Biochemist: A tryptophan stands out at this site on the target, a DprA winged helix domain-containing protein from Hydrogenophaga.

The target sequence is: MLYTKTPQAWSTLPHPDVLGREAHTVILMANGRRSLRELSLLIGSDVTDLAFELCESGYLQPAAPAAQEQLLNE

The starting minibinder, 75 residues long, is: SESLVDAVEKTLRRIYELIKKRSSSFSLFNSSTDAAFNRLLSKHIKKVKKISDPEDKRKAIDKLVDKFADFVKSQ

Predicted complex (target, then binder):
Amino acid sequence: MLYTKTPQAWSTLPHPDVLGREAHTVILMANGRRSLRELSLLIGSDVTDLAFELCESGYLQPAAPAAQEQLLNE
Amino acid sequence: SESLVDAVEKTLRRIYELIKKRSSSFSLFNSSTDAAFNRLLSKHIKKVKKISDPEDKRKAIDKLVDKFADFVKSQ
Repeated sequence: MLYTKTPQAWSTLPHPDVLGREAHTVILMANGRRSLRELSLLIGSDVTDLAFELCESGYLQPAAPAAQEQLLNE
Repeated sequence: SESLVDAVEKTLRRIYELIKKRSSSFSLFNSSTDAAFNRLLSKHIKKVKKISDPEDKRKAIDKLVDKFADFVKSQ
């Protein structure tokens, strides 16, 4: 599962202390191009549960594979 | 917006230092690697700070994240 930032994430990124350093890092690195495994390797810990929590809290959203791919299938 | 970019820079520098510490690797402790990282980060942070449109700035931050990840993986 790939994640991207929500508007809530962009509002929170200037304030790394709000969610703590690990959450801030996960949110910053979530740009739709990094798997959870890749993020976990970069950060040095398994961030799968944290990413789900951030998604449930409205900071992350699943990366849309593409509206363009959906248009091509029509 | 300036506080956004400063927070991004601080976080990327912290991740770089954690990777160095975790690797215990002489290759990551290389002073040449540190200089290359500082050049890459300073260059891109300076460019991002000059962007006035908020959406373009956010896209530039996401691209900077990609460049950071590529740099670390190449080490």

How do they meet?

Structural biologist: All structures and outcomes here are computed, not measured. The binder's first helix runs across target Pro14, Thr25 and Leu28. Its third meets that tryptophan, Trp10, along with target Met29, Arg33 and Arg34.

Biochemist: Hypothetically, would R14Y+R58W make binding worse or better?

Structural biologist: Neither, by prediction. Binder Tyr14 still lies against target Arg21, without the old pairing of positive charges, and Trp58 takes over the contact with target Trp10. Binder Asp62 loses its hold on target Asn31. The parent sequence, our best so far, stays.

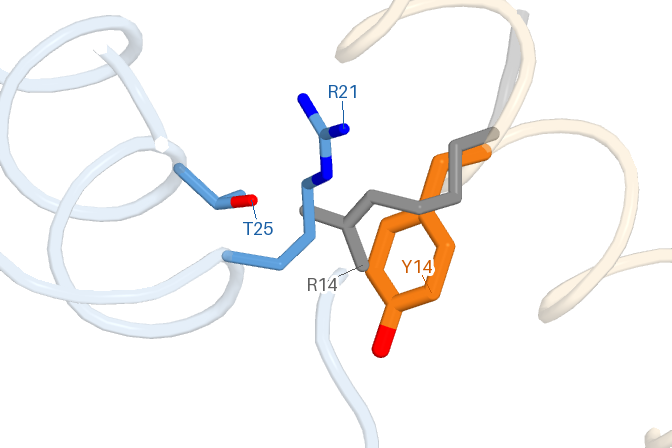
R14Y beside target Arg21 and Thr25, with the old side chain gray, the new orange and target residues blue. Dashes in these pictures mark polar contacts in a single prediction; a bond that most other predictions lack is treated as absent in the text.

Biochemist: Would L4N+R14K be a step backward?

Structural biologist: Yes, predicted binding worsens. Binder Leu4 covers target Leu13 and Pro14, whereas polar asparagine reaches only Pro14. Binder Lys14 also lets go of target Arg21, so either mutation could be responsible.

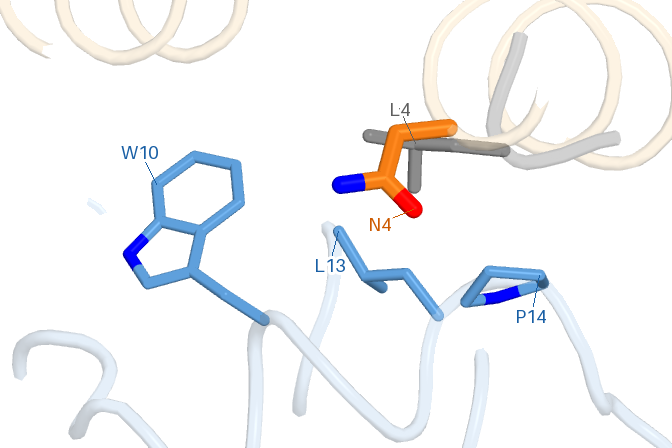
L4N near target Trp10, Leu13 and Pro14.

Biochemist: What is the impact of S3Y+R22M?

Structural biologist: Predicted binding strength decreases. Binder position 3 only grazes target Pro14 either way. Binder Arg22 hydrogen-bonds to the backbone of target Leu41, Leu42 and Ile43. Methionine rests against Ile43 and Gly44 but cannot donate those bonds, a plausible cost.

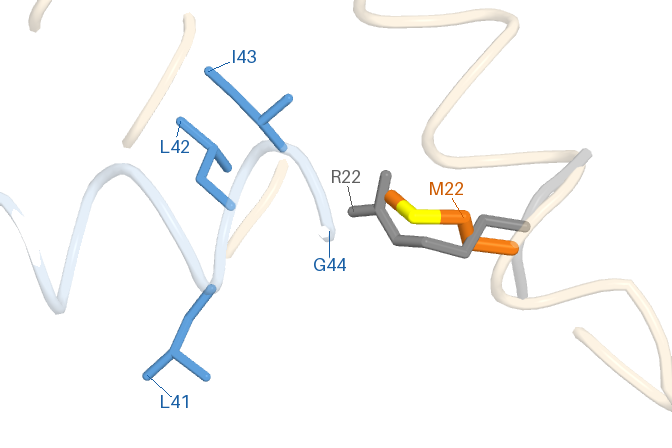
R22M beside target Leu41 through Gly44.

Biochemist: I'm tempted to drop T11A+R58H. Would I miss a better binder?

Structural biologist: No, it is predicted to bind about the same. Binder Ala11 gives up threonine's hydrogen bond to target His24 and most of its packing, while His58 maintains contact with target Trp10. That hydrogen bond appears dispensable.

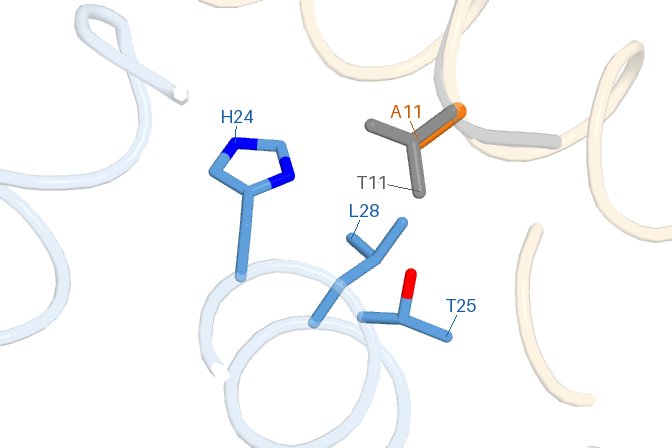
T11A near target His24, Thr25 and Leu28.

Biochemist: Were the binder to carry S3P+T11A, how would it fare?

Structural biologist: Better than the parent sequence, by prediction, so both mutations carry forward. Binder Pro3 brushes target Pro14, Ala11 again sheds the hydrogen bond, and binder Phe68 gains contact with target Met29. Proline may suit the start of a helix, but this step doesn't isolate it.

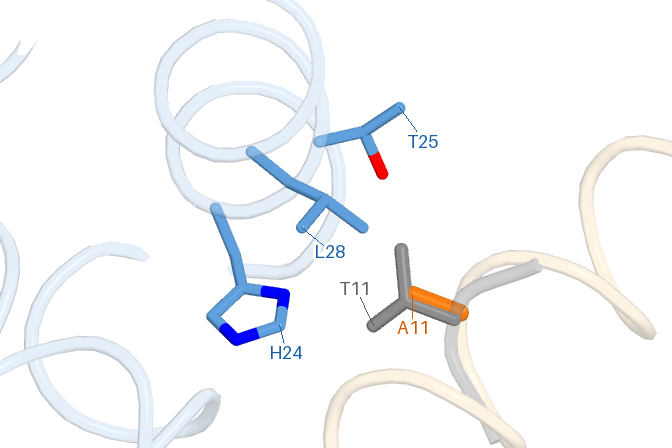
T11A with target His24, Thr25 and Leu28.

Biochemist: Would L4A+I61L make binding worse or better?

Structural biologist: Far worse, in the prediction. Binder Leu61 keeps isoleucine's contact with target Trp10, but Ala4 falls short of target Leu13. Uncovering that hydrophobic side chain may explain the decline.

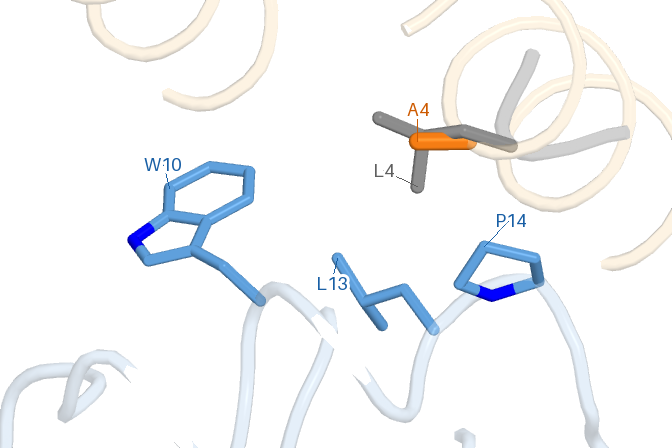
L4A near target Trp10, Leu13 and Pro14.

Biochemist: Would E9D+L28A set the binder back?

Structural biologist: No, the prediction is more like standing still, and neither is kept. Binder Glu9, in the first helix, and the binder's own Leu28, in a loop, make no lasting contact with the target. Nor do their replacements.

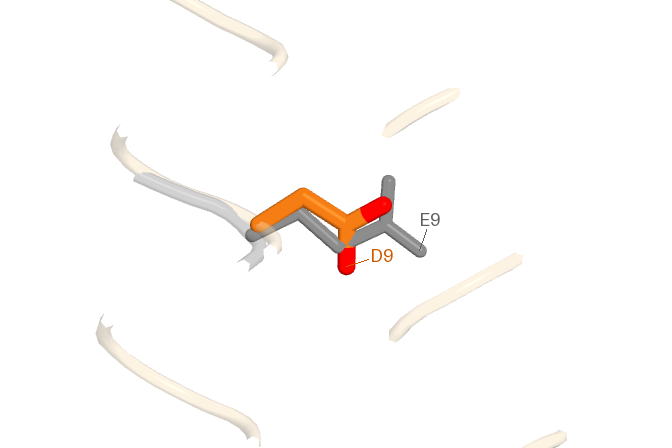
E9D, with no target residue close enough to draw.

Biochemist: How does L41V+V65P affect binding strength?

Structural biologist: Computed strength is essentially unaffected, so the parent sequence stays. Binder position 41, in the second helix, remains outside the interface. Binder Pro65 keeps valine's contact with target Met29 but not Leu28. Binder Phe68 leaves target Met29, while Asp62 gains a backbone hydrogen bond with target Arg33, perhaps compensating.

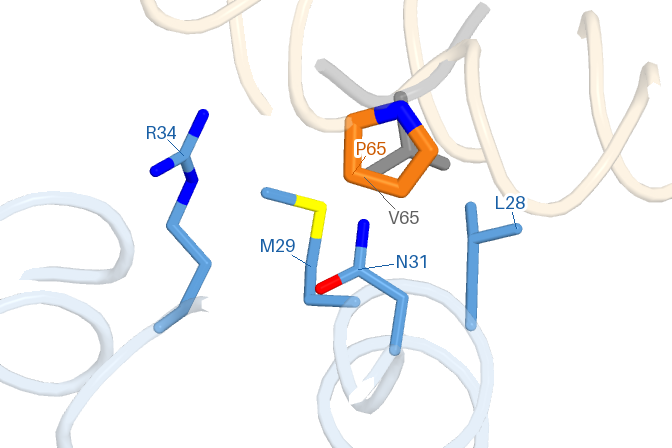
V65P near target Leu28, Met29, Asn31 and Arg34.

Biochemist: Would skipping R14Q+R58Y mean missing a better binder?

Structural biologist: No, expected binding is about the same. Binder Gln14 and Tyr58 preserve the contacts with target Arg21 and Trp10, though binder Ile15 loses target Thr25. Again, removing the positive charge beside Arg21 brings no evident benefit.

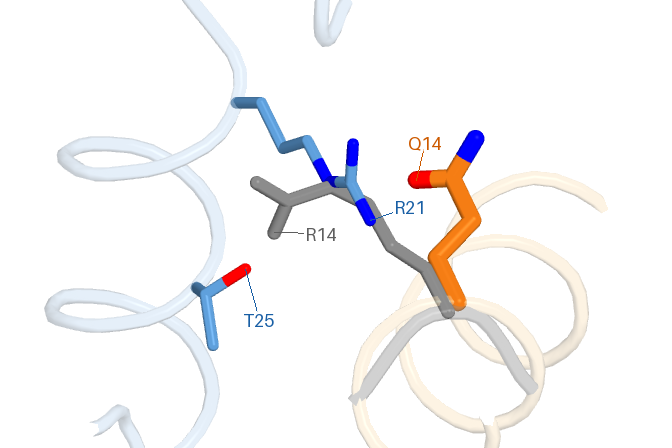
R14Q beside target Arg21 and Thr25.

Biochemist: How would V8P+V65A fare against the parent sequence?

Structural biologist: It is predicted to do better, and both mutations are kept. Binder Pro8 sits against target Leu28, as valine does. Binder Ala65 retains target Met29 but loses Leu28, and binder Arg22 loses its bond to target Ile43. These contacts don't explain the gain, and proline usually strains a helix.

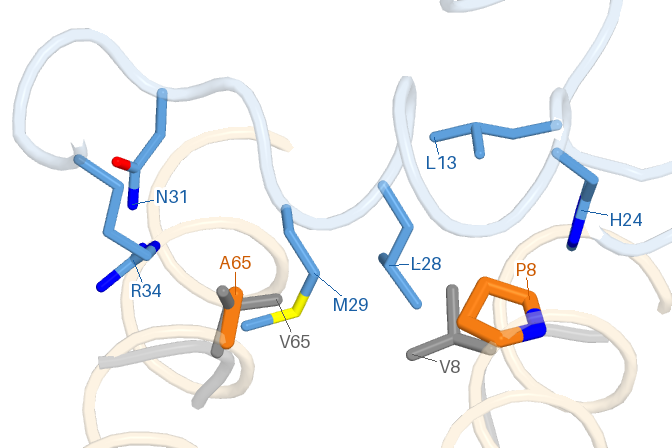
V8P and V65A near target Leu13, His24, Leu28 and Met29.

Biochemist: Hypothetically, is binding worse or better with P8Y+R58F?

Structural biologist: Predicted binding is much worse. Binder Tyr8 and Phe58 still meet target Leu28 and Trp10, but binder Pro3, Ala7 and Leu12 lose their packing against target Pro14, Pro16 and Leu28, respectively. Since other aromatics are tolerated at 58, I suspect bulky tyrosine pries the first helix away.

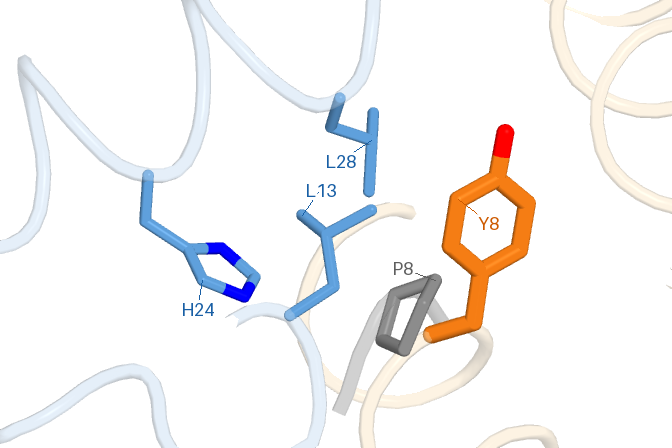
P8Y near target Leu13, His24 and Leu28.

Biochemist: Would D66E+A69I be a step backward?

Structural biologist: Yes, a large one in predicted binding. In the parent sequence, binder Asp66 hydrogen-bonds to target Asn31 and forms salt bridges with Arg33 and Arg34, while binder Ala69 skims target Met29 and Arg34. Larger side chains might crowd this patch, but the variant cannot be placed reliably, so its contacts are unknown.

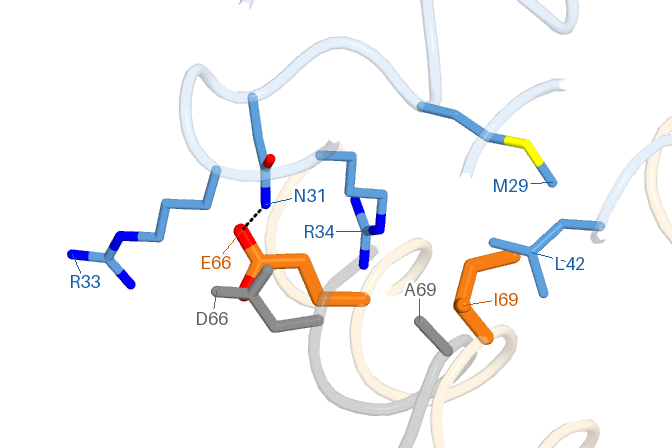
D66E and A69I near target Met29, Asn31, Arg33 and Arg34.

Biochemist: What does R22E+D62E do to binding strength?

Structural biologist: Modelled strength falls sharply. Binder Glu22 loses arginine's hold on the target backbone, whose carbonyls would favor a hydrogen-bond donor. Binder Glu62 preserves aspartate's salt bridge with target Lys5 and its packing against Trp10 and Asn31, but loses the backbone hydrogen bond with Asn31.

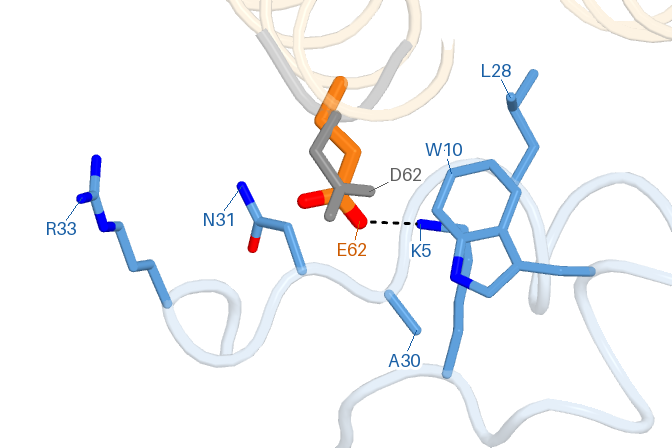
D62E near target Lys5, Trp10 and Asn31.

Biochemist: If I drop P3V+I19Y, do I lose a better binder?

Structural biologist: No, drop it; predicted binding declines. Binder Pro3 by now rests against target Pro14, which valine hardly reaches. Binder Tyr19, though larger than isoleucine, still only grazes target Leu42, plus Leu41, so its ring seems to add little.

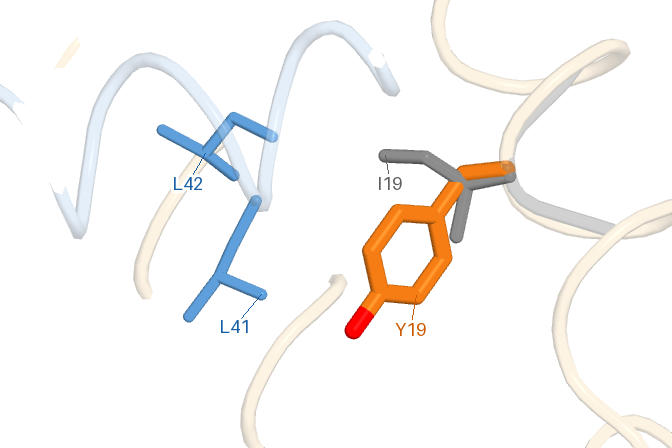
I19Y beside target Leu41 and Leu42.

Biochemist: Were the binder to carry P8E+R22N, how would it compare?

Structural biologist: It is expected to be far worse than the parent sequence. Binder Glu8 still meets target Leu28, putting a charge against a hydrophobic surface, and Asn22 seems too short to reach the target backbone. Either could hurt.

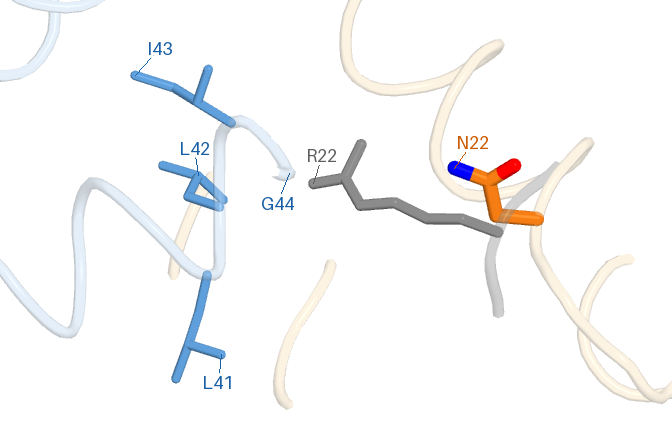
R22N near target Leu41 through Gly44.

Biochemist: Would R22K+D62P make binding worse or better?

Structural biologist: Worse, as modelled. Binder Lys22 bonds to the backbone of target Gly44 instead of Leu41 and Leu42. Binder Pro62 keeps target Trp10 but forfeits the Lys5 salt bridge and Asn31 contacts, and binder Ile61 slips off Trp10. The lost polar contacts probably matter.

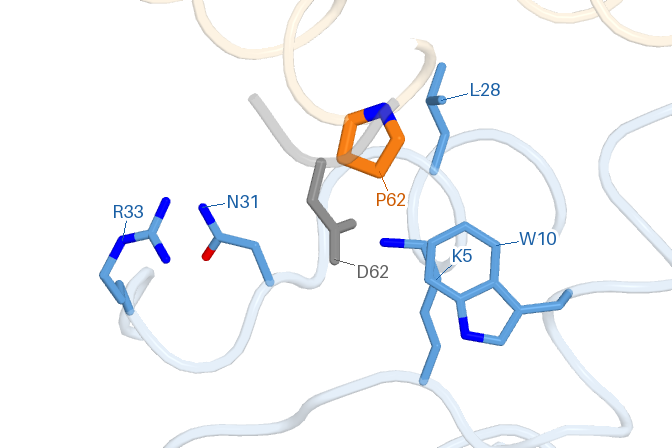
D62P near target Lys5, Trp10 and Asn31.

Biochemist: Would L12R+R22V be a setback?

Structural biologist: Yes, predicted binding worsens greatly, and the binder sits differently. Binder Leu12 normally lies against target Leu28, a poor partner for charged arginine, and valine cannot supply binder Arg22's hydrogen bonds. Neither replacement keeps a consistent target contact.

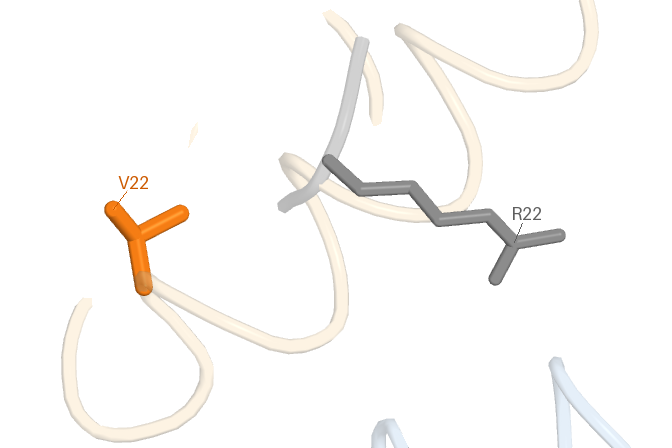
R22V with the old binder laid onto the new pose and no target residue close enough to draw.

Biochemist: What is the impact of L4A+R58Q?

Structural biologist: Predicted strength decreases greatly, with no dependable arrangement to inspect. In the parent sequence, binder Leu4 covers target Leu13 and Pro14, and Arg58 lies against target Trp10. Both steps containing L4A fare badly, which implicates it without isolating it.

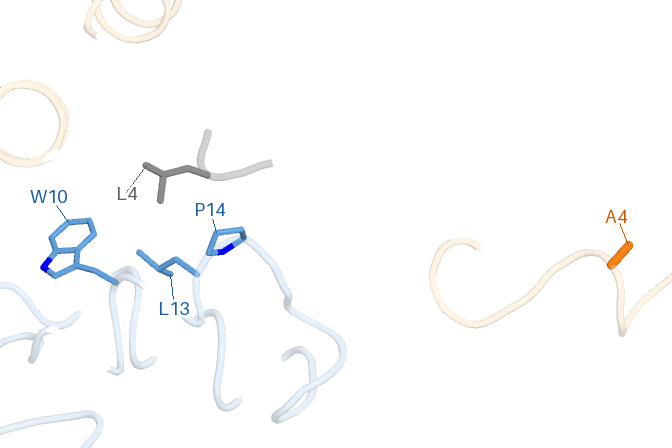
L4A near target Trp10, Leu13 and Pro14, with the variant laid onto the earlier design's pose.

Biochemist: Which design comes out best overall?

Structural biologist: The one carrying S3P+V8P+T11A+V65A, which has a confidently modelled interface and better predicted binding than the start.

Its sequence is: SEPLVDAPEKALRRIYELIKKRSSSFSLFNSSTDAAFNRLLSKHIKKVKKISDPEDKRKAIDKLADKFADFVKSQ

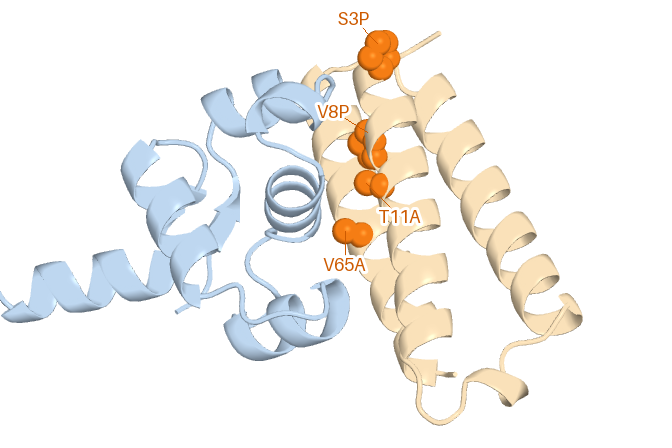
The final complex, with the target pale blue, the binder pale orange and side chains that differ from the start as orange spheres.

Biochemist: So what does this target want?

Structural biologist: The mutations come in pairs, so individual preferences are inferences. On the binder's first helix, the predictions favor leucines at 4 and 12, covering target Leu13, Pro14 and Leu28, and compact residues nearby: Pro3, Pro8 and Ala11. They also favor binder Arg22, a long hydrogen-bond donor, for the backbone of target Leu41 and Leu42.

On the third helix, they favor Asp62 and Asp66 facing target Lys5, Asn31, Arg33 and Arg34, with Ile61 against target Trp10, and Ala65 and Phe68 against target Met29. Binder positions 14 and 58 tolerate several side chains. The predictions argue against shrinking binder Leu4, putting bulk or charge at 8 or charge at 12, and replacing Arg22 or either aspartate, even with a residue of the same charge.